Reading a cupin's loops, one nanobody edit at a time

A lone aspartate, set in a loop near the tail of the target, gives this binding site much of its character. It offers a negative charge beside a glutamine, two valines and a glycine, so a binder here has to deal with charge, polarity and grease within a few residues. Proline, histidine and tyrosine from another loop complete the surface.

The target is a quercetin dioxygenase-like cupin family protein from bacteria, and the binder is a nanobody. Every structure and outcome below is computed, not measured, so each claim about binding is a forecast from models. Both chains are numbered sequentially from their first residue.

Target sequence: MPDVATALANVPDHEIEQTSWGRLVWMVSGRLGNSTTMTVGRCYIEPGQHNPRHYHPNCDEVLHVLRGTIEHSFDDDSVRMSAGDTISIPQGVFHNARNVGPDTAVFVISFSSADRQVVGED

Starting nanobody: QVQLQESGGGLVQAGGSLRLSCAASGTTSDINMMGWYRQAPGKERELVAGITSRGNTNYADSVKSRFTISRDNAKNTVYLQMNSLKPEDTAVYYCAAVTRGLLGKQYWGQGTQVTVSS

Co-folded model of the target and the binder:
């Protein structure tokens, strides 16, 4: 059982993954040592940008929009989401987010594995 | 750059056991997740079990407590111990591997038939 100091994911301990379309900020994961069952991060997508379509072979994903407006694909379908909206993405479903608003879109992403895997659409 | 070779399939009576093996070759340092999918006739391919290089496992609900995945990282080999087999487990079982990176690439084996007779 970790103590509270180990359980806290304060800002200096976050893992930042820069991308061409924005960034991912990992707060909880197996790699970070603060969970054996979940991954939690924040995703930032710059205006007009999108992340690549992909799926997770080993976990479900929950995505909750904090700021901005995205068009979120879900296999052959899509949905517009804005602040306060949440989508549950089952394991194996192709998805991505496109920022269709004028400001950086920000959303929380959580996964039912501490070691999420990602497979791109090609 | 990754090749996967399955073995251990076959015919078994309900209630029996089988152990599948899958050895990876090629650029195996790129592999993070290995696992098993299955496809029964007329059904979609589904994940049965997966295991990452860090040892994180996941299982389909239908096989929990009956199947166990394990991995020998030194041999780049994954194993699936299948106990208490049911006719519903009859399928072609495919080994799969997923590479590291922001977007992983998935590789497939040729498949091995598992048939569970009642």
């Amino acid at each position: 059982m970790p103590d509270v100091a180990t359980a806290l994911a304060n800002v200096p301990d976050h893992e930042i993954e820069q991308t061409s379309w924005g960034r991912l900020v990992w707060m909880v994961s197996g790699r970070l040592g603060n969970s054996t069952t979940m991954t939690v991060g924040r995703c930032y997508i710059e205006p007009g940008q999108h992340n690549p379509r992909h799926y997770h072979p080993n976990c479900d994903e929950v995505l909750h929009v904090l700021r901005g407006t995205i068009e979120h694909s879900f296999d052959d379908d899509s949905v517009r989401m804005s602040a306060g909206d949440t989508i549950s993405i089952p394991q194996g479903v192709f998805h991505n987010a496109r920022n269709v608003g004028p400001d950086t879109a920000v959303f929380v992403i959580s996964f039912s594995s501490a070691d999420r895997q990602v497979v791109g659409e090609d | 750059q990754v090749q996967l070779q399955e073995s251990g399939g076959g015919l078994v009576q309900a209630g029996g056991s089988l152990r599948l093996s899958c050895a990876a070759s090629g650029t195996t340092s790129d592999i993070n997740m290995m696992g098993w999918y299955r496809q029964a006739p007329g059904k979609e391919r589904e994940l049965v079990a997966g295991i990452t290089s860090r040892g994180n496992t996941n299982y389909a609900d239908s096989v929990k407590s009956r199947f166990t995945i394990s991995r020998d990282n030194a041999k780049n080999t994954v194993y699936l111990q299948m106990n208490s087999l049911k006719p519903e487990d009859t399928a072609v079982y495919y080994c799969a591997a997923v590479t590291r990176g922001l977007l992983g690439k998935q590789y497939w084996g040729q498949g091995t038939q598992v048939t569970v007779s009642s």

The aspartate is Asp115. In the starting model, the binder's Thr52 hydrogen-bonds to it, and the binder's Asn32 does the same with the target's Gln117. The binder's third loop runs along the target's Val118, Val119 and Gly120. Each round edits the working design, which changes only when an edit is predicted to improve it.

The first round makes the edit glutamine 106 to methionine, in the binder's third loop. Gln106 hydrogen-bonds to the target's Tyr55 and rests against Val119. With methionine here, the predicted affinity of the binder for the target falls sharply, and the edit is dropped. The model no longer settles on a reliable placement. Methionine's side chain cannot replace the hydrogen bond to Tyr55, which may be part of the cost.

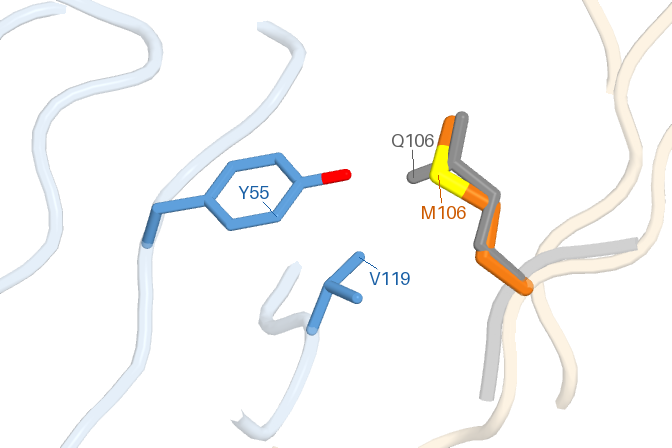
Glutamine 106 to methionine, laid onto the earlier pose, with the old side chain in gray, the new one in orange and the target's Tyr55 and Val119 in blue. In every panel, a dashed line is a polar contact in that particular model; the text goes by what most predictions agree on, which may be fewer bonds.

The next round pairs arginine 54 to isoleucine, in the second loop, with valine 98 to glycine, in the third. Arg54 hydrogen-bonds to the backbone of the target's Gly30, while Val98 sits against Val119. In silico, the double variant's affinity declines far below that of the working design, which stays unchanged. No dependable pose emerges. Glycine has no side chain to cover Val119, a plausible loss, but the pair cannot be split into separate effects.

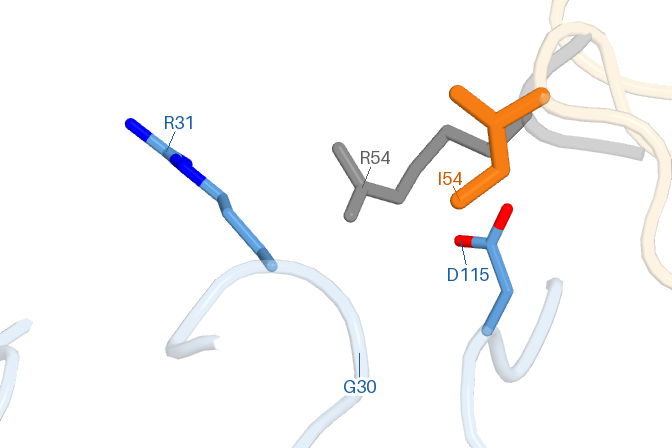
Arginine 54 to isoleucine, laid onto the earlier pose, near the target's Gly30, Arg31 and Asp115.

Position 54 is edited again, this time alone: arginine 54 to leucine. The residue at stake is still the arginine bound to the backbone of Gly30. As a variant of the working design, leucine 54 is predicted to be a stronger binder of the target, and it is carried forward. The new side chain only grazes Asp115, and the arginine's hydrogen bond is gone. The contacts do not explain the gain.

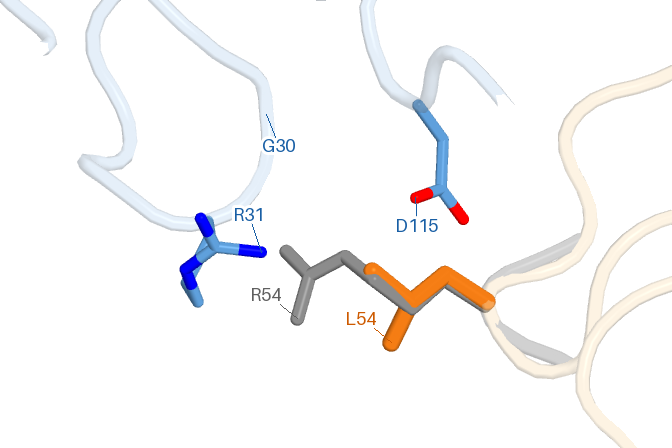
Arginine 54 to leucine, near the target's Gly30, Arg31 and Asp115.

Now come asparagine 32 to arginine, in the first loop, and leucine 54 to aspartate. Asn32 hydrogen-bonds to and packs against Gln117; Leu54 lightly meets Asp115. The predicted binding outlook for this pair is strongly negative, so neither edit is kept. The interface loses its confident placement. An aspartate near the target's own Asp115 would set like charges close together, which may hurt, though the arginine could be equally to blame.

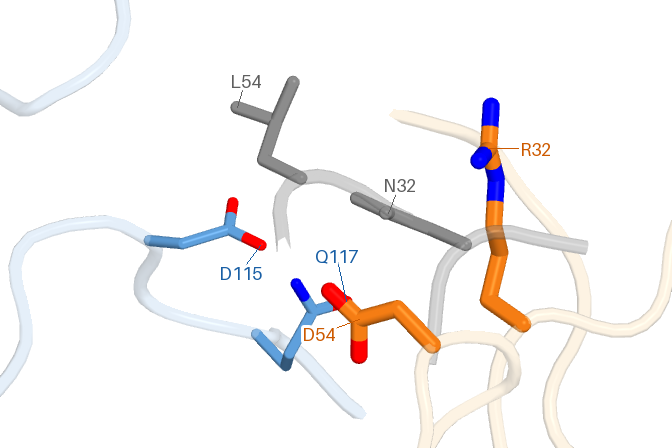
Asparagine 32 to arginine and leucine 54 to aspartate, near the target's Asp115 and Gln117.

The following round tries threonine 52 to lysine, in the second loop. Thr52 hydrogen-bonds to Asp115 and packs against both Asp115 and Gln117. By the run's predictions, lysine 52 appears to compromise binding badly, and the threonine stays. The model finds no trustworthy pose, even though lysine's positive charge should suit an aspartate. The likelier problem is size: lysine is much longer than the threonine it replaces.

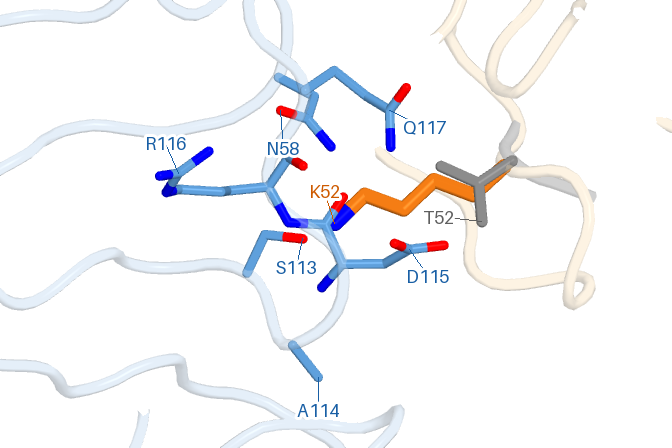
Threonine 52 to lysine, laid onto the earlier pose, near the target's Asn58, Ser113, Ala114, Asp115, Arg116 and Gln117.

Two edits arrive together next: asparagine 32 to leucine and valine 98 to proline. Asn32 is the hydrogen-bonding partner of Gln117, and Val98 covers Val119. With both in place, the binder's predicted affinity for the target falls steeply, and the working design is kept. Its docking becomes uncertain. Leucine cannot make a side-chain hydrogen bond to Gln117, a possible factor, but proline's share is unknown.

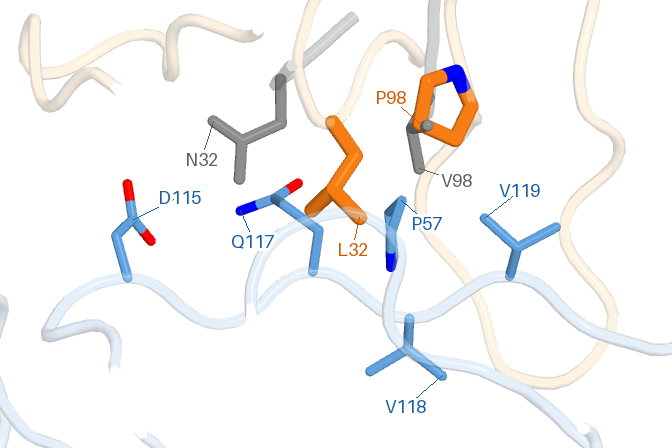
Asparagine 32 to leucine and valine 98 to proline, laid onto the earlier pose, near the target's Pro57, Asp115, Gln117, Val118 and Val119.

The next round is glycine 104 to threonine, in the third loop. Here the binder's backbone pairs with the target's backbone, hydrogen-bonding to Val118 and Gly120. In silico, the threonine variant's affinity declines far below the working design's, and glycine remains. The pairing is no longer modelled with confidence. Glycine is the smallest residue, so any side chain added here may crowd a close approach.

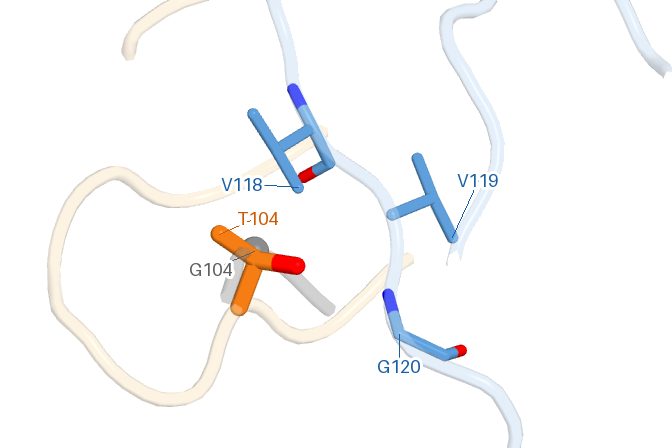
Glycine 104 to threonine, laid onto the earlier pose, near the target's Val118, Val119 and Gly120.

Methionine 33 to arginine, in the first loop, is joined by valine 98 to isoleucine. Met33 packs against the target's Pro57, Asn58 and Gln117, and Val98 against Val119. As a variant of the working design, the pair is predicted to be an equally effective binder, so the working design stays as it is. The pose, however, is different. Arg33 now forms a salt bridge with the target's Asp75, hydrogen-bonds to the backbone of Gly92 and packs on Val93, while Ile98 rests on Pro90. The new charge pairing may offset the contacts left behind.

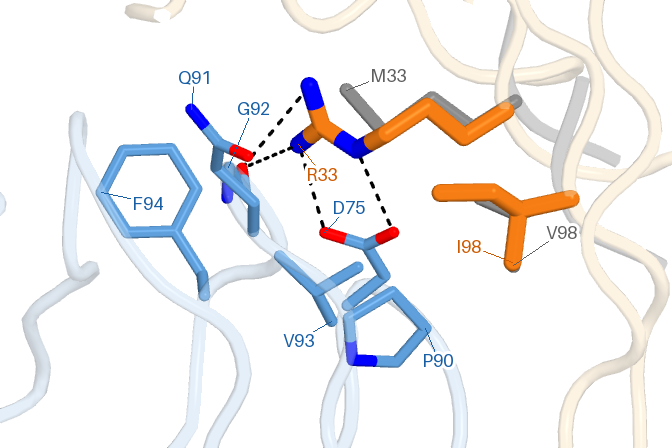
Methionine 33 to arginine and valine 98 to isoleucine, with the old binder laid onto the new pose, near the target's Asp75, Pro90, Gln91, Gly92, Val93 and Phe94.

Glycine 104 returns, now as glycine 104 to leucine. The same backbone hydrogen bonds to Val118 and Gly120 are in play. The predicted binding outlook is strongly negative, and the edit is discarded. Once more the model offers no firm placement. Leucine is greasy where threonine is partly polar, so added bulk is the simpler explanation for both.

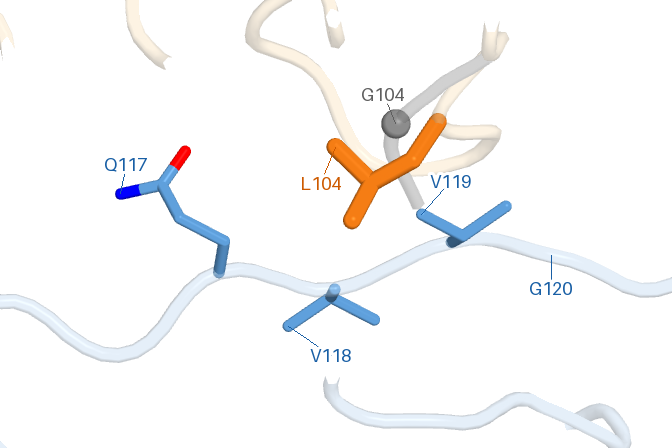
Glycine 104 to leucine, laid onto the earlier pose, near the target's Gln117, Val118, Val119 and Gly120.

Next is valine 98 to leucine, on its own. Val98 packs against Val119 in the third loop. By the run's predictions, leucine 98 appears to compromise binding severely, and valine is retained. Leu98 does reach both Gln117 and Val119, but the hydrogen bond from the binder's Gln106 to Tyr55 disappears. The larger side chain may disturb its neighbors in the loop.

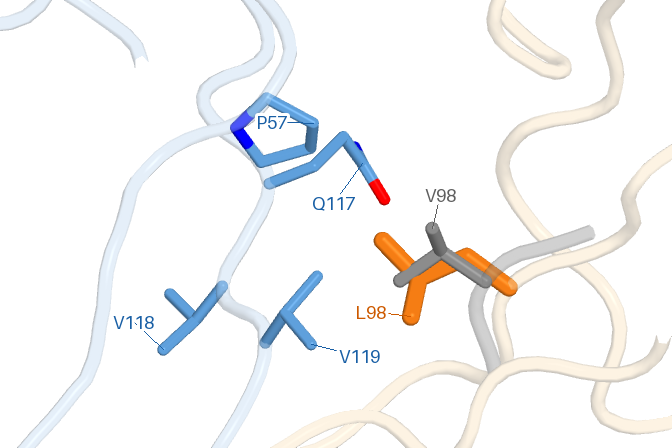
Valine 98 to leucine, near the target's Pro57, Gln117, Val118 and Val119.

This round combines leucine 54 to phenylalanine with leucine 102 to glutamine. Leu54 skims Asp115, and Leu102, in the third loop, packs on the target's Thr19. With the two edits, the binder's predicted affinity drops heavily, and both are rejected. Phe54 still makes only slight contact with Asp115, while Gln102 hydrogen-bonds to and packs against Glu17. The contacts do not account for so large a loss, nor show which edit causes it.

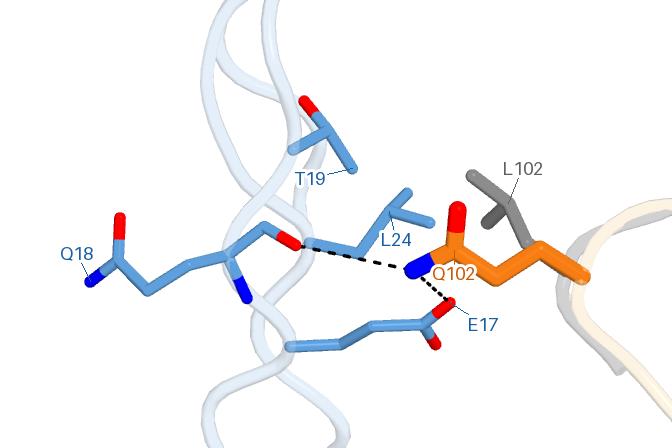
Leucine 102 to glutamine, near the target's Glu17, Gln18, Thr19 and Leu24.

Asparagine 58 to isoleucine, in the second loop, is tested with leucine 103 to isoleucine, in the third. The binder's Asn58 packs on the target's Asn58; Leu103 packs on Pro52, His54 and Gly120. In silico, the double variant's affinity improves over the working design's, and both edits are carried forward. Ile58 keeps its contact, and Ile103 keeps Pro52 and His54 but gives up Gly120. More greasy surface at position 58 may help, though the two effects are not separated.

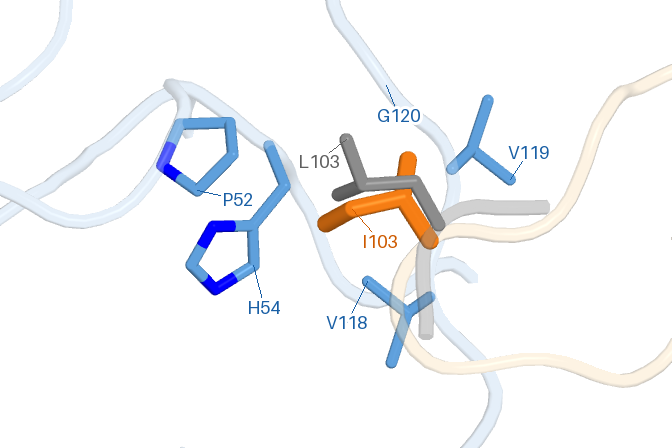
Leucine 103 to isoleucine, near the target's Pro52, His54, Val118, Val119 and Gly120.

Two threonines come next: methionine 33 to threonine and asparagine 56 to threonine. Met33 lies over Pro57, Asn58 and Gln117, while Asn56, in the second loop, hydrogen-bonds to Ser113 and packs on Asp115. As a variant of the working design, the pair is predicted to be a far weaker binder, and it is set aside. The pose loses its certainty. Threonine is much smaller than methionine and may cover less of the target, but the change at 56 could matter as much.

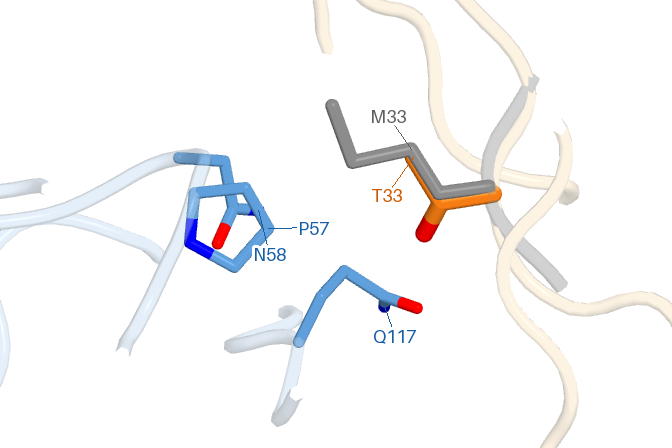
Methionine 33 to threonine, laid onto the earlier pose, near the target's Pro57, Asn58 and Gln117.

Attention returns to position 102 with leucine 102 to phenylalanine. The leucine packs on Thr19. The predicted binding outlook is strongly negative, and leucine stays. Yet Phe102 touches more of the target, packing on Glu17, Thr19, Trp21 and Pro52. Its larger ring may force a costly adjustment, but the contacts themselves do not show one.

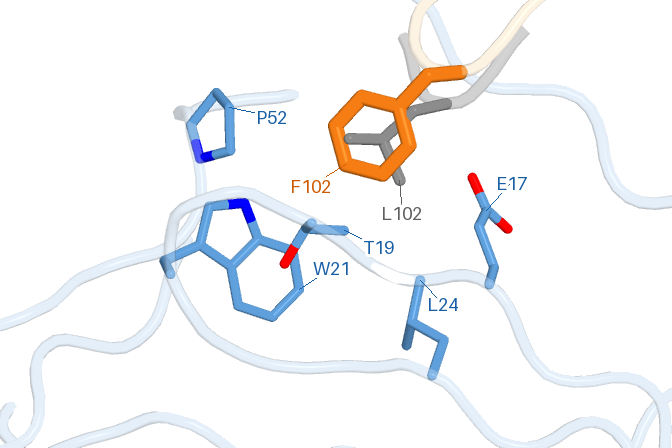
Leucine 102 to phenylalanine, near the target's Glu17, Thr19, Trp21, Leu24 and Pro52.

Glutamine 106 to methionine is now repeated in the updated working design, which carries Leu54, Ile58 and Ile103. Gln106 again hydrogen-bonds to Tyr55 and packs on Val119. By the run's predictions, methionine 106 appears to boost binding this time, and it is carried forward. The Tyr55 bond is lost, the Val119 contact stays, and Met33 gains a backbone hydrogen bond to Gln117. Greasy methionine suits Val119, but the reversal suggests that the surrounding residues decide whether this trade pays.

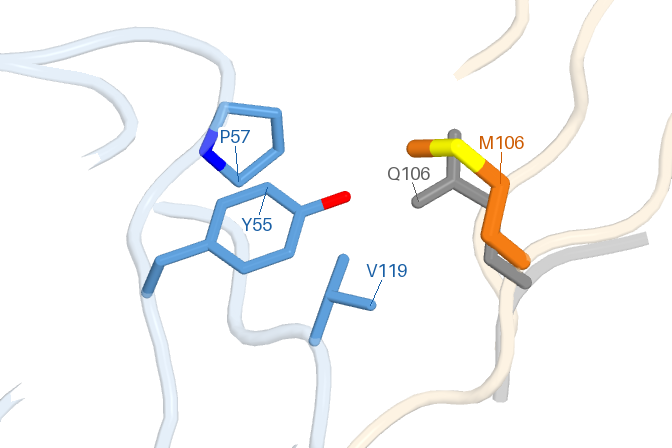
Glutamine 106 to methionine, near the target's Tyr55, Pro57 and Val119.

Asparagine 32 to arginine is tried again, now with valine 98 to asparagine. The first residue bonds to Gln117 and the second packs on Val119. With this pair, the binder's predicted affinity falls sharply, and the working design holds. No clear binding pose is recovered. Polar asparagine is a poorer match for Val119 than valine, a likely contributor, though arginine 32 may contribute too.

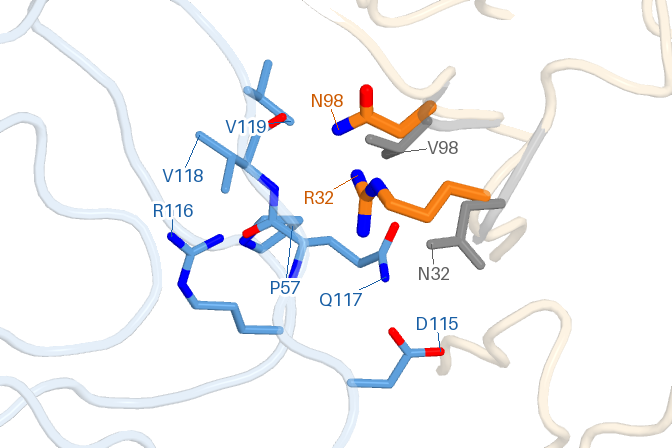
Asparagine 32 to arginine and valine 98 to asparagine, laid onto the earlier pose, near the target's Pro57, Asp115, Arg116, Gln117, Val118 and Val119.

Valine 98 to lysine follows as a single edit, at the same contact with Val119. In silico, the lysine variant's affinity declines far below the working design's, and valine is kept. The placement again becomes unreliable. A charged side chain is probably a poor replacement for one resting against a greasy valine.

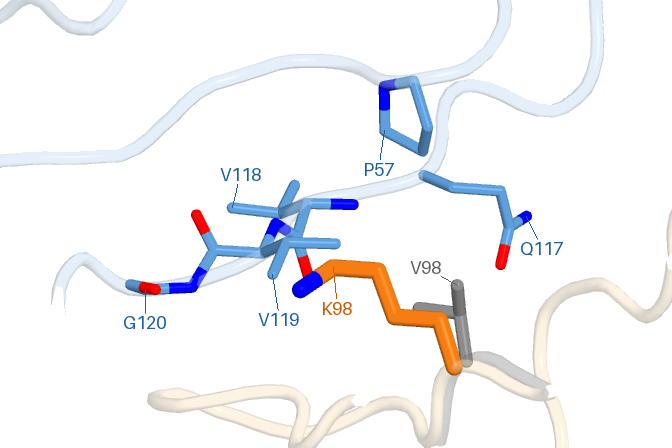
Valine 98 to lysine, laid onto the earlier pose, near the target's Pro57, Gln117, Val118, Val119 and Gly120.

Another round joins leucine 54 to isoleucine with glycine 104 to aspartate. Leu54 now packs on Asp115, and Gly104 still makes its backbone hydrogen bonds to Val118 and Gly120. As a variant of the working design, the pair is predicted to be a much weaker binder, and neither edit is adopted. The model cannot place it confidently. Aspartate adds both bulk and charge at the glycine, a likely problem, but isoleucine's part is unresolved.

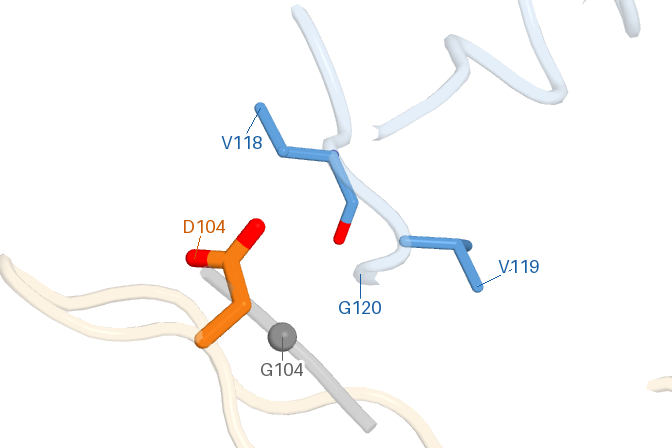
Glycine 104 to aspartate, near the target's Val118, Val119 and Gly120.

The best design overall is therefore the one carrying leucine 54, isoleucine 58, isoleucine 103 and methionine 106. It is predicted to bind far better than the starting nanobody, with a confidently modelled interface.

Best design: QVQLQESGGGLVQAGGSLRLSCAASGTTSDINMMGWYRQAPGKERELVAGITSLGNTIYADSVKSRFTISRDNAKNTVYLQMNSLKPEDTAVYYCAAVTRGLIGKMYWGQGTQVTVSS

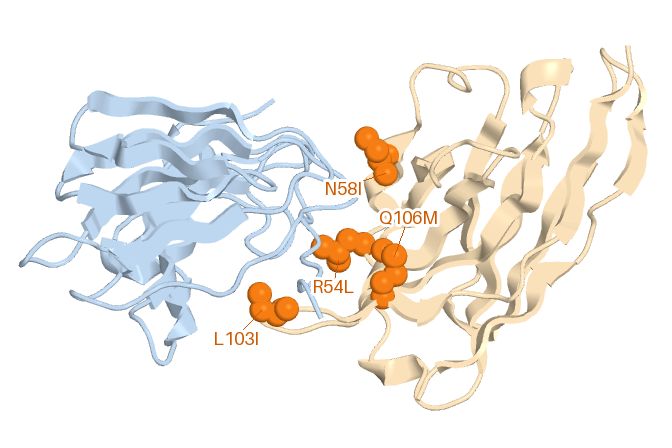
The whole complex, with the target in pale blue, the binder in pale orange and the side chains that differ from the start shown as orange spheres.

What does this target want from a binder? The predictions favor glycine at 104, where the backbone meets Val118 and Gly120; threonine and leucine each fail there alone. They favor a compact, greasy valine at 98 against Val119, since leucine and lysine both fail as single edits. Threonine at 52 suits Asp115 and Gln117 better than lysine, despite lysine's attractive charge. At 102, leucine beside Thr19 is preferred to phenylalanine, even though the larger ring gains contacts.

Leucine is favored over arginine at 54, near Asp115. Isoleucines at 58 and 103 help as a pair, against the target's Asn58 and against Pro52 and His54. Methionine at 106 is favored only alongside those changes. Asparagine at 32, facing Gln117, looks worth keeping, as do Met33 and Asn56, but the evidence there comes only from paired edits. The things to avoid are side chains at 104, bulk or charge at 98, and the assumption that more contacts, or an opposite charge, must mean stronger predicted binding.